The target is a bacterial integron gene cassette protein: MTNFTSRELSKHERWVIAYEELVASLTDGFDMSIYEYTNDVSCRQRLEDERTEPGVQELWQRVELADSRLQEILRPTKRCIHGSYPPECFWYWGYPPNSPELESDLKAIDAL

The starting binder is a nanobody, numbered sequentially along its chain: QVQLVESGGGSVQAGGSLRLSCAASGKISNLFSVGWFRQAPGKEREGVAALSVFFDSTYYADSVKGRFTVSLDNAKNTVYLQMNSLKPEDTALYYCAAAHRYNKRRLSPSAYDYWGQGTQVTVSA

Backbone model:
Amino acid sequence: MTNFTSRELSKHERWVIAYEELVASLTDGFDMSIYEYTNDVSCRQRLEDERTEPGVQELWQRVELADSRLQEILRPTKRCIHGSYPPECFWYWGYPPNSPELESDLKAIDAL
Amino acid sequence: QVQLVESGGGSVQAGGSLRLSCAASGKISNLFSVGWFRQAPGKEREGVAALSVFFDSTYYADSVKGRFTVSLDNAKNTVYLQMNSLKPEDTALYYCAAAHRYNKRRLSPSAYDYWGQGTQVTVSA
Repeated sequence: MTNFTSRELSKHERWVIAYEELVASLTDGFDMSIYEYTNDVSCRQRLEDERTEPGVQELWQRVELADSRLQEILRPTKRCIHGSYPPECFWYWGYPPNSPELESDLKAIDAL
Repeated sequence: QVQLVESGGGSVQAGGSLRLSCAASGKISNLFSVGWFRQAPGKEREGVAALSVFFDSTYYADSVKGRFTVSLDNAKNTVYLQMNSLKPEDTALYYCAAAHRYNKRRLSPSAYDYWGQGTQVTVSA
């Protein structure tokens, strides 16, 4: 029986695919709030949290490629936009261009 | 390649609760997200709630936050919409929809590829 989380894709593969798709979409900007944005980029944090797992290690070259692409897109923020993560967690220290609602939210929390 | 069948609609008094079900079959392991939409007479179809399978996250329209909860029962291939504290303005035909790819506009009907036939929810004052 096929199900939503079939064995053909592990949770780590789903997170990597989600991250790759997110990064690809951000070249056109982001048109929702900080809550949707941080929810989406948190897939990258979950990969970081489980970085030592074999399933993540097997996929790490794909994560690195997506990281490189995301870093070309992001503009810096003055502070972490979610939780309390160091600047090495760059996905929480930037925002994409063409994101008016997100920018407004970021100004409201003094991150721009 | 994906079939969606909604159930669980009905009539309830304001303040009541209903749980909608969306049974999914076909090629569902590649679905990125499943969403709930609604359409009242004379209005456009609007997003209510969505669940992203790949992000493991949920999204809600402002009008339903705190009252509605979307969830997944992977063993039953079913997505639920638990609707609490129902109001007459929640009256609508409710649709389940699914998408194969990420779209940042999770509550937009244009982001979804497959649609169920809908189940009616009627909330009386």

The site is largely helical. It includes the target's Arg14 to Ser25 and Tyr35 to Arg46, the loop from Gly29 to Met32 between them, and part of the N-terminal region. All structures and outcomes here are computed, and none has been tested by experiment. Each round changes the reference, the best design so far.

## Round 1: CDR1 and CDR3

What does S29K/F32S/R106K do? It is computed to be very unfavorable. In the starting binder, Ser29 touches the target's Ser6, Phe32 rests on its Ala18, and Arg106 forms a salt bridge with its Asp40. The variant cannot be placed reliably, and no single change can be blamed.

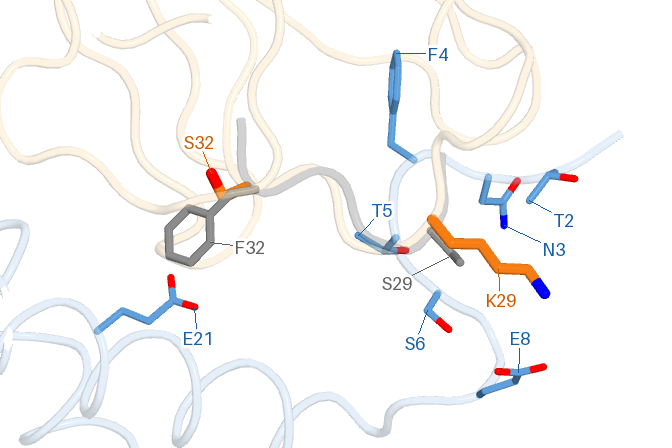
S29K and F32S, with old side chains gray, new ones orange and target residues blue, including Phe4, Ser6 and Glu21. Only one of the repeated predictions is pictured each time, with dashes for its possible hydrogen bonds; the text counts only contacts that most of the models share.

## Round 2: All three loops

How does N30H/F55S/R106V fare? It is expected to be a weaker binder. Ser55 gives up the ring that lay against the target's Ala18, Asp40 and Cys43, and Val106 cannot pair with that aspartate. Either loss could matter, while the binder's Asn30 only grazed the target. The new binding position is uncertain.

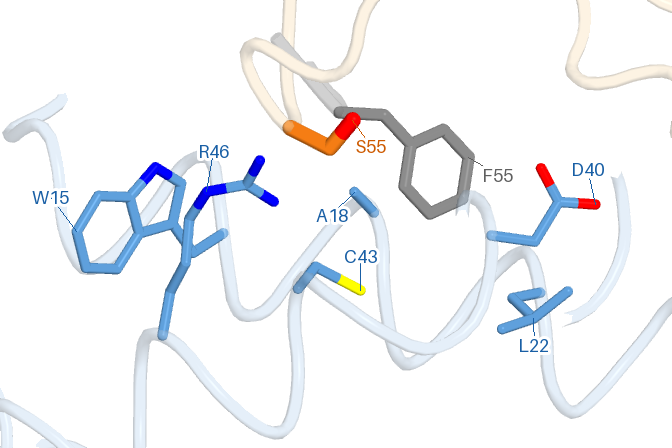
F55S beside the target's Ala18, Asp40 and Cys43.

## Round 3: Positions 29, 102 and 105

And S29V/Y102N/R105Y? This set is predicted to destabilize the complex severely. The binder's Tyr102 lay along the target's Glu21, Leu22 and Ser25 and hydrogen-bonded to its Asp40, while Arg105 touched target Asp31. No dependable pose emerges to separate the effects.

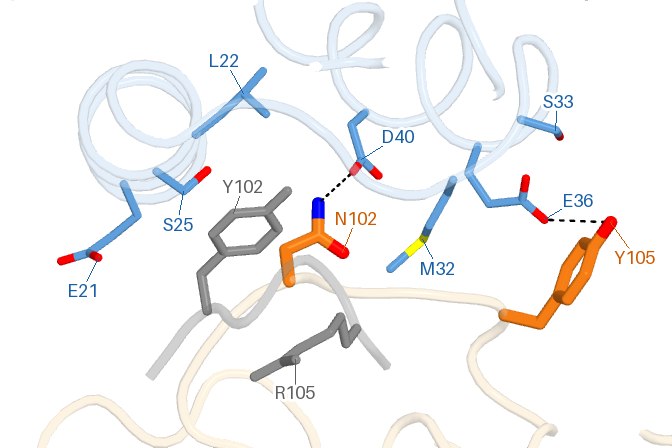
Y102N and R105Y near the target's Glu21, Leu22, Met32 and Asp40.

## Round 4: A hydroxyl in CDR2

What happens with F54Y? Predicted binding is essentially unchanged, so the reference stays. Either ring sits against the target's Leu9, Arg14 and Ile17, and the hydroxyl appears to add nothing.

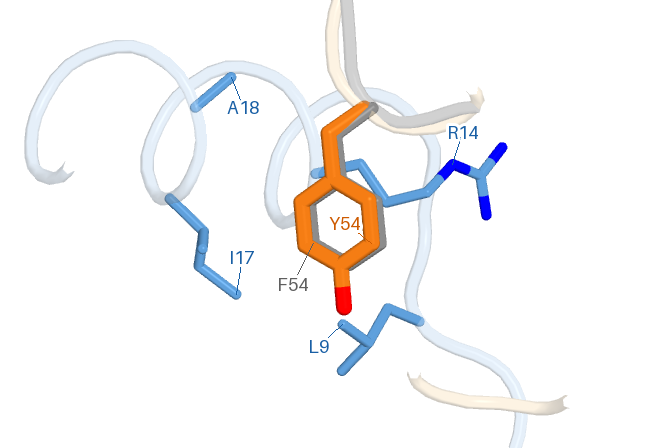
F54Y with the target's Leu9, Arg14 and Ile17.

## Round 5: Arginine at 34

What about V34R, in CDR1? It is computed to be favorable and becomes the reference. Val34 touched the target's Phe4, whereas arginine finds no lasting partner. The binder's Leu31 also leaves Phe4, and its Phe55 gains contact with target Leu22. Any benefit seems indirect.

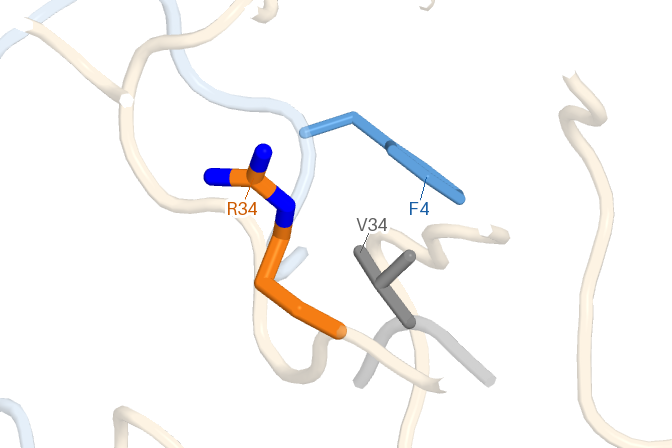
V34R and the target's Phe4.

## Round 6: CDR1 and CDR2

How does S29L/S33D/F55M compare? It is predicted to stabilize the complex, and all three changes carry forward. Leu29 reaches the target's Arg7 and Glu8, where serine only brushed its Ser6. Flexible, hydrophobic Met55 keeps the ring's contacts with target Ala18, Asp40 and Cys43 and the backbone hydrogen bond to Arg46, though it loses Leu22. The binder's Asp33 has no steady partner.

Elsewhere, the binder's Tyr60 gains a backbone hydrogen bond to target Tyr35, and its Lys104 bonds to target Ser25. The credit belongs to the set as a whole.

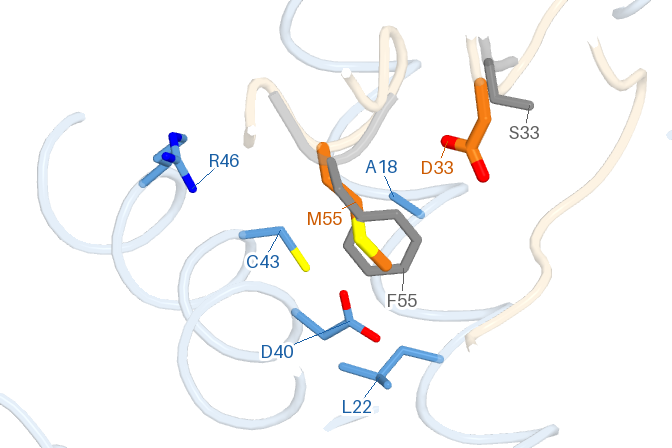
F55M and S33D, with the target's Ala18, Asp40, Cys43 and Arg46.

## Round 7: Valine at 105

What does R105V do in CDR3? The result is expected to be a much weaker binder. In the reference, Arg105 forms a salt bridge with the target's Asp31 and leans on its Met32. Valine has neither the charge nor the reach, which may be why no reliable complex is found.

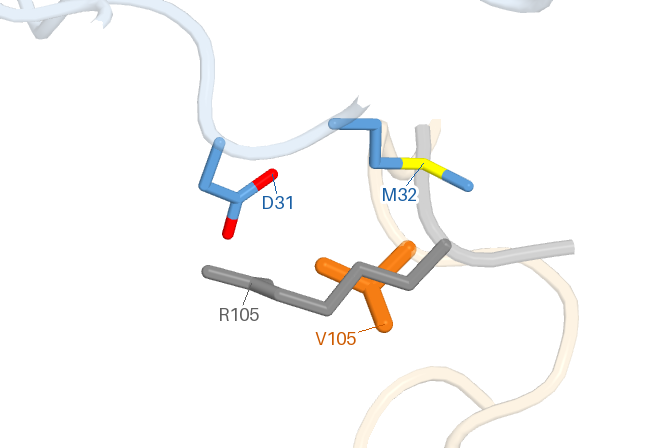
R105V by the target's Asp31 and Met32.

## Round 8: A valine and two histidines

Where does L29V/Y59H/R105H lead? To a complex computed to be far less favorable, with no trustworthy pose. The binder's Tyr59 touched the target's Glu36 and Asn39 and hydrogen-bonded to its Asp40. Histidine is shorter and mostly neutral, so it may replace neither that tyrosine nor Arg105. Val29 adds another unknown.

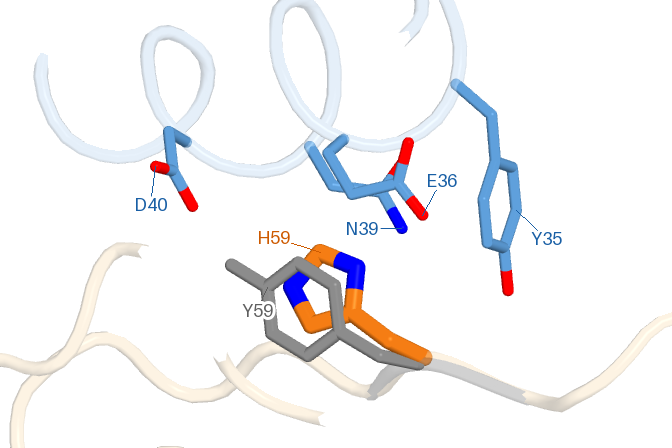
Y59H laid onto the earlier design's pose, near the target's Glu36, Asn39 and Asp40.

## Round 9: Glycine at 105

And R105G? It is predicted to destabilize the complex sharply, leaving the binder's placement unresolved. Glycine offers no side chain to the target's Asp31 or Met32, and it may also loosen CDR3.

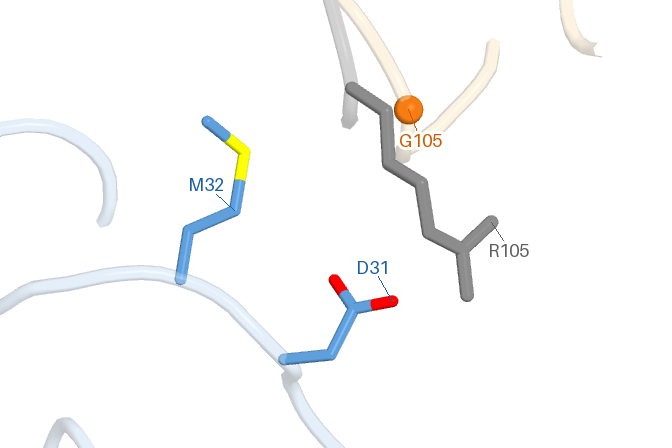
R105G with the target's Asp31 and Met32.

## Round 10: Leucine at 54

How does F54L fare? It is computed to be strongly unfavorable. No credible pose remains, although leucine is also hydrophobic. Since tyrosine was tolerated, the surface formed by the target's Leu9, Arg14 and Ile17 probably needs a broad, flat ring.

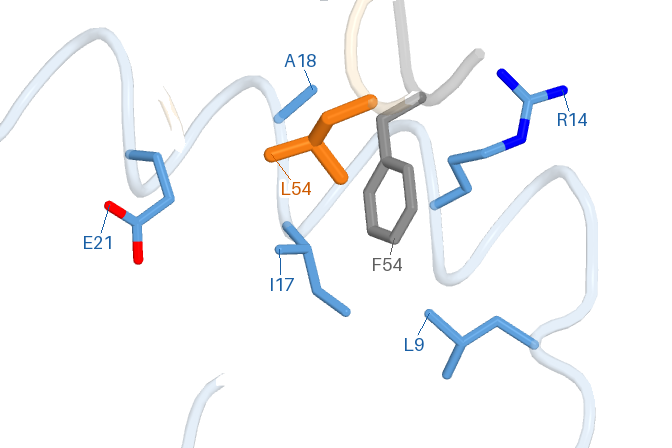
F54L beside the target's Leu9, Arg14 and Ile17.

## Round 11: Phenylalanine at 102

What comes of Y102F, in CDR3? A much weaker binder is expected. The ring still lies along the target's Glu21, Leu22 and Ser25, but the hydrogen bond to its Asp40 goes with the hydroxyl. The binder's Phe32 and Tyr60 also lose contacts, suggesting that this bond helps seat the wider interface.

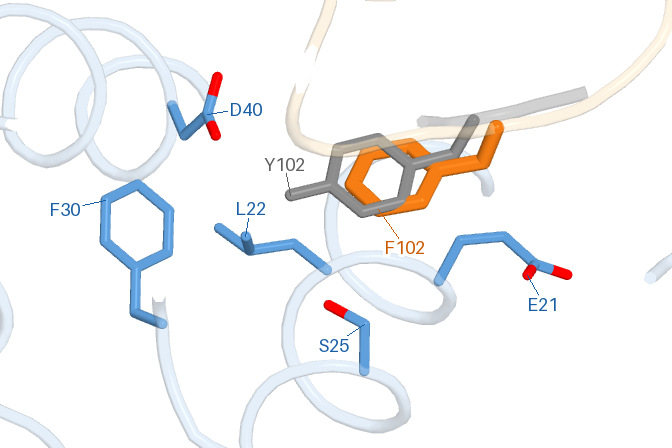
Y102F among the target's Glu21, Leu22, Ser25 and Asp40.

## Round 12: Valine at 34

What if R34V restores the starting residue? It is predicted to stabilize the complex and becomes the reference. Neither side chain holds a steady target contact here. The binder's Lys27 gains a salt bridge with target Glu8 as Leu29 lets go of it, and its Tyr102 fits more closely against target Glu21 and Asp40. Lys104 loses its bond to target Ser25.

The contacts don't explain the reversal from round 5. The preference at position 34 may depend on the changes made since, including neighboring Asp33.

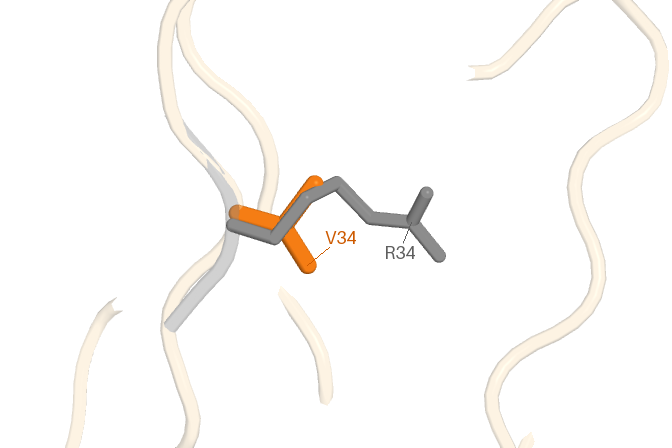
R34V, with no target residue close enough to draw.

## Round 13: Positions 32, 53 and 56

What is the effect of F32H/V53I/D56W? It is computed to be unfavorable. His32 trades contact with the target's Ala18 for a hydrogen bond to its Glu21. Trp56 stays against target Arg46 but loses aspartate's hydrogen bond to target Trp15, and Ile53, like valine, only skims target Arg14. The binder's Lys27 salt bridge also disappears. New hydrogen bonds from its Asn30 apparently do not compensate.

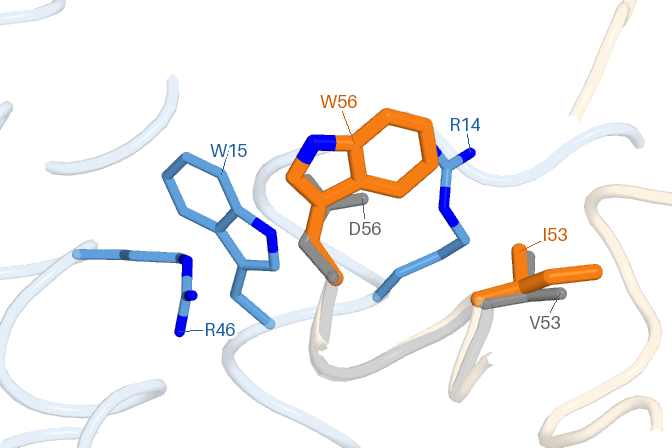
D56W and V53I near the target's Arg14, Trp15 and Arg46.

## Round 14: Glycine at 104

How about K104G, in CDR3? The predicted complex is greatly destabilized. Lysine hydrogen-bonded to the backbone of the target's Gly29 and stretched along its Phe30 and Met32, whereas glycine hardly reaches Met32. The binder shifts, and its Asp56, Tyr59 and Tyr60 lose contacts, so the lysine probably acts as an anchor.

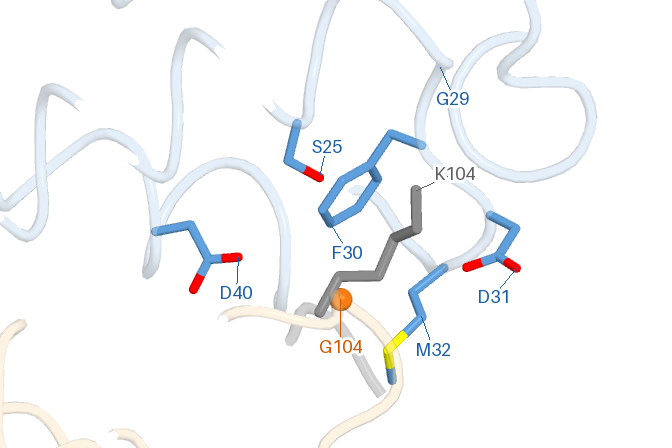
K104G beside the target's Gly29, Phe30 and Met32.

## Round 15: Asparagine at 102

What does Y102N do alone? It is expected to give a far weaker binder. Asparagine hydrogen-bonds to the target's Glu21 but loses its Leu22, Ser25 and Asp40, and the binder moves. Together with round 11, this suggests that the position needs a hydroxyl held out on a long ring.

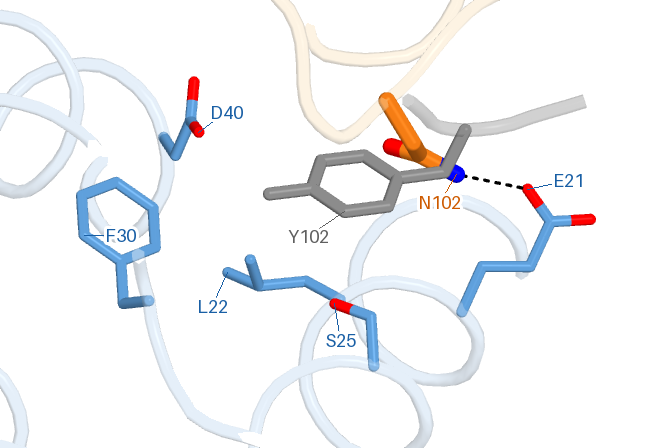
Y102N with the target's Glu21, Leu22, Ser25 and Asp40.

## Round 16: CDR2 and CDR3

And V53I/Y59S/Y102L? The combination is computed to be highly unfavorable, with no convincing placement. It removes both binder tyrosines that hydrogen-bond to the target's Asp40. That is a plausible cause, though none of the changes is isolated.

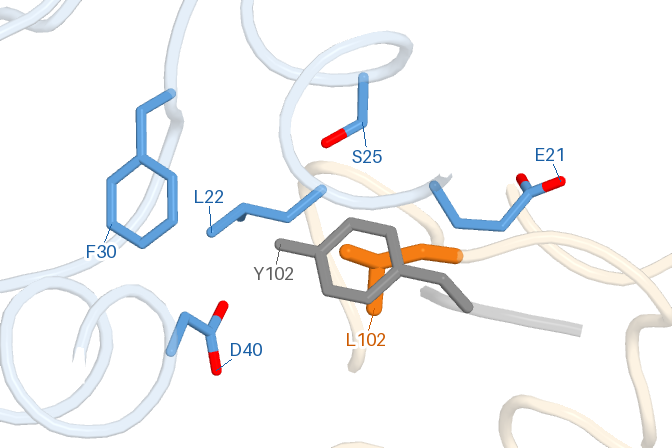
Y102L near the target's Glu21, Leu22, Ser25 and Asp40.

## Round 17: Tryptophan at 105

How does R105W compare? Predicted binding is weaker, though by less than with valine or glycine. Tryptophan still covers the target's Asp31 and Met32 but forms no salt bridge, and the binder's Tyr60 and Lys65 lose target Tyr35. Bulk seems to replace only part of what arginine supplies.

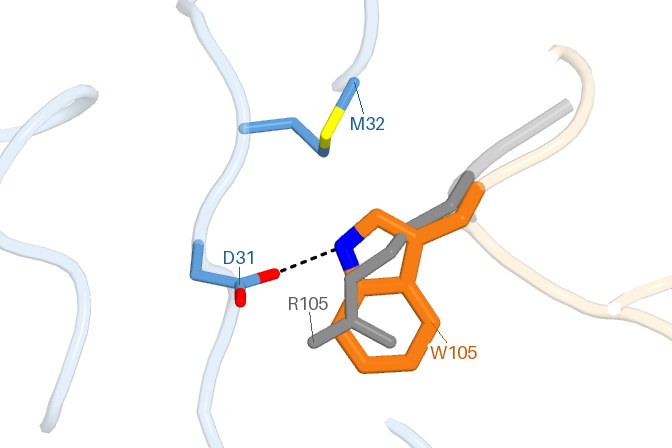
R105W against the target's Asp31 and Met32.

## Round 18: Lysine at 32

What happens with F32K, in CDR1? It is predicted to destabilize the complex substantially. Lysine forms a salt bridge with the target's Glu21 but gives up the ring's contact with its Ala18. The binder picks up contacts near the target's N-terminus, while its Lys27 loses target Glu8 and its Tyr102 fits less closely. The new charge pair seems a poor trade for nonpolar packing.

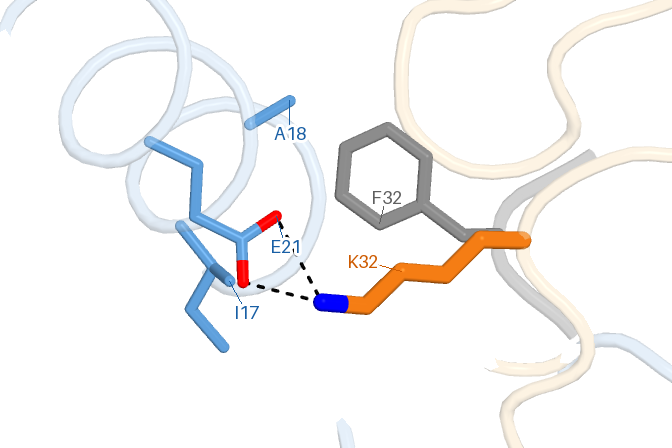
F32K beside the target's Ile17, Ala18 and Glu21.

## What this target wants

The best design comes from round 12. It differs from the start by S29L/S33D/F55M and is expected to be a much stronger binder, with a confidently modelled interface: QVQLVESGGGSVQAGGSLRLSCAASGKILNLFDVGWFRQAPGKEREGVAALSVFMDSTYYADSVKGRFTVSLDNAKNTVYLQMNSLKPEDTALYYCAAAHRYNKRRLSPSAYDYWGQGTQVTVSA

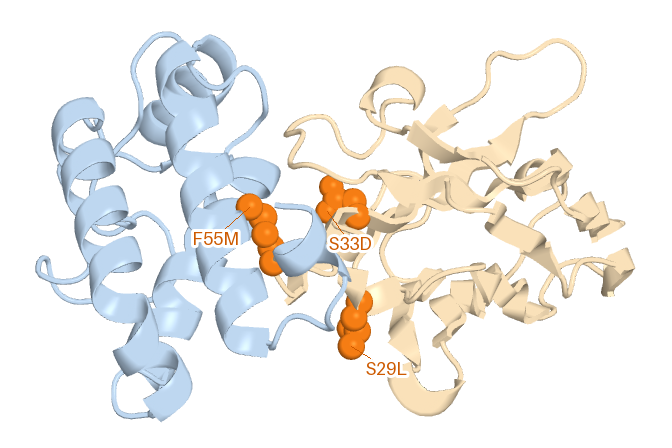
The final complex, with the target pale blue, the binder pale orange and side chains that differ from the start as orange spheres.

In CDR3, the predictions favor Tyr102, with its ring along the target's helix and its hydroxyl on target Asp40. They also favor long, positive side chains facing the target's Gly29 to Met32 loop: Lys104 for the backbone and Arg105 for Asp31. The binder's Tyr59 and Arg106 also engage target Asp40, and its Asp56 bonds to target Trp15. These look worth keeping, though none was changed alone.

In the other loops, the predictions favor phenylalanine or tyrosine at binder position 54, against the target's Leu9, Arg14 and Ile17, and Phe32 over target Ala18. Met55 suits the patch around target Ala18 and Cys43, with the caveat that it arrived together with Leu29 and Asp33. The choice at binder position 34 appears to depend on context.

The changes to avoid are those that shorten the CDR3 anchors, remove the hydroxyl at 102, replace the ring at 54 with leucine, or trade the ring at 32 for a polar contact.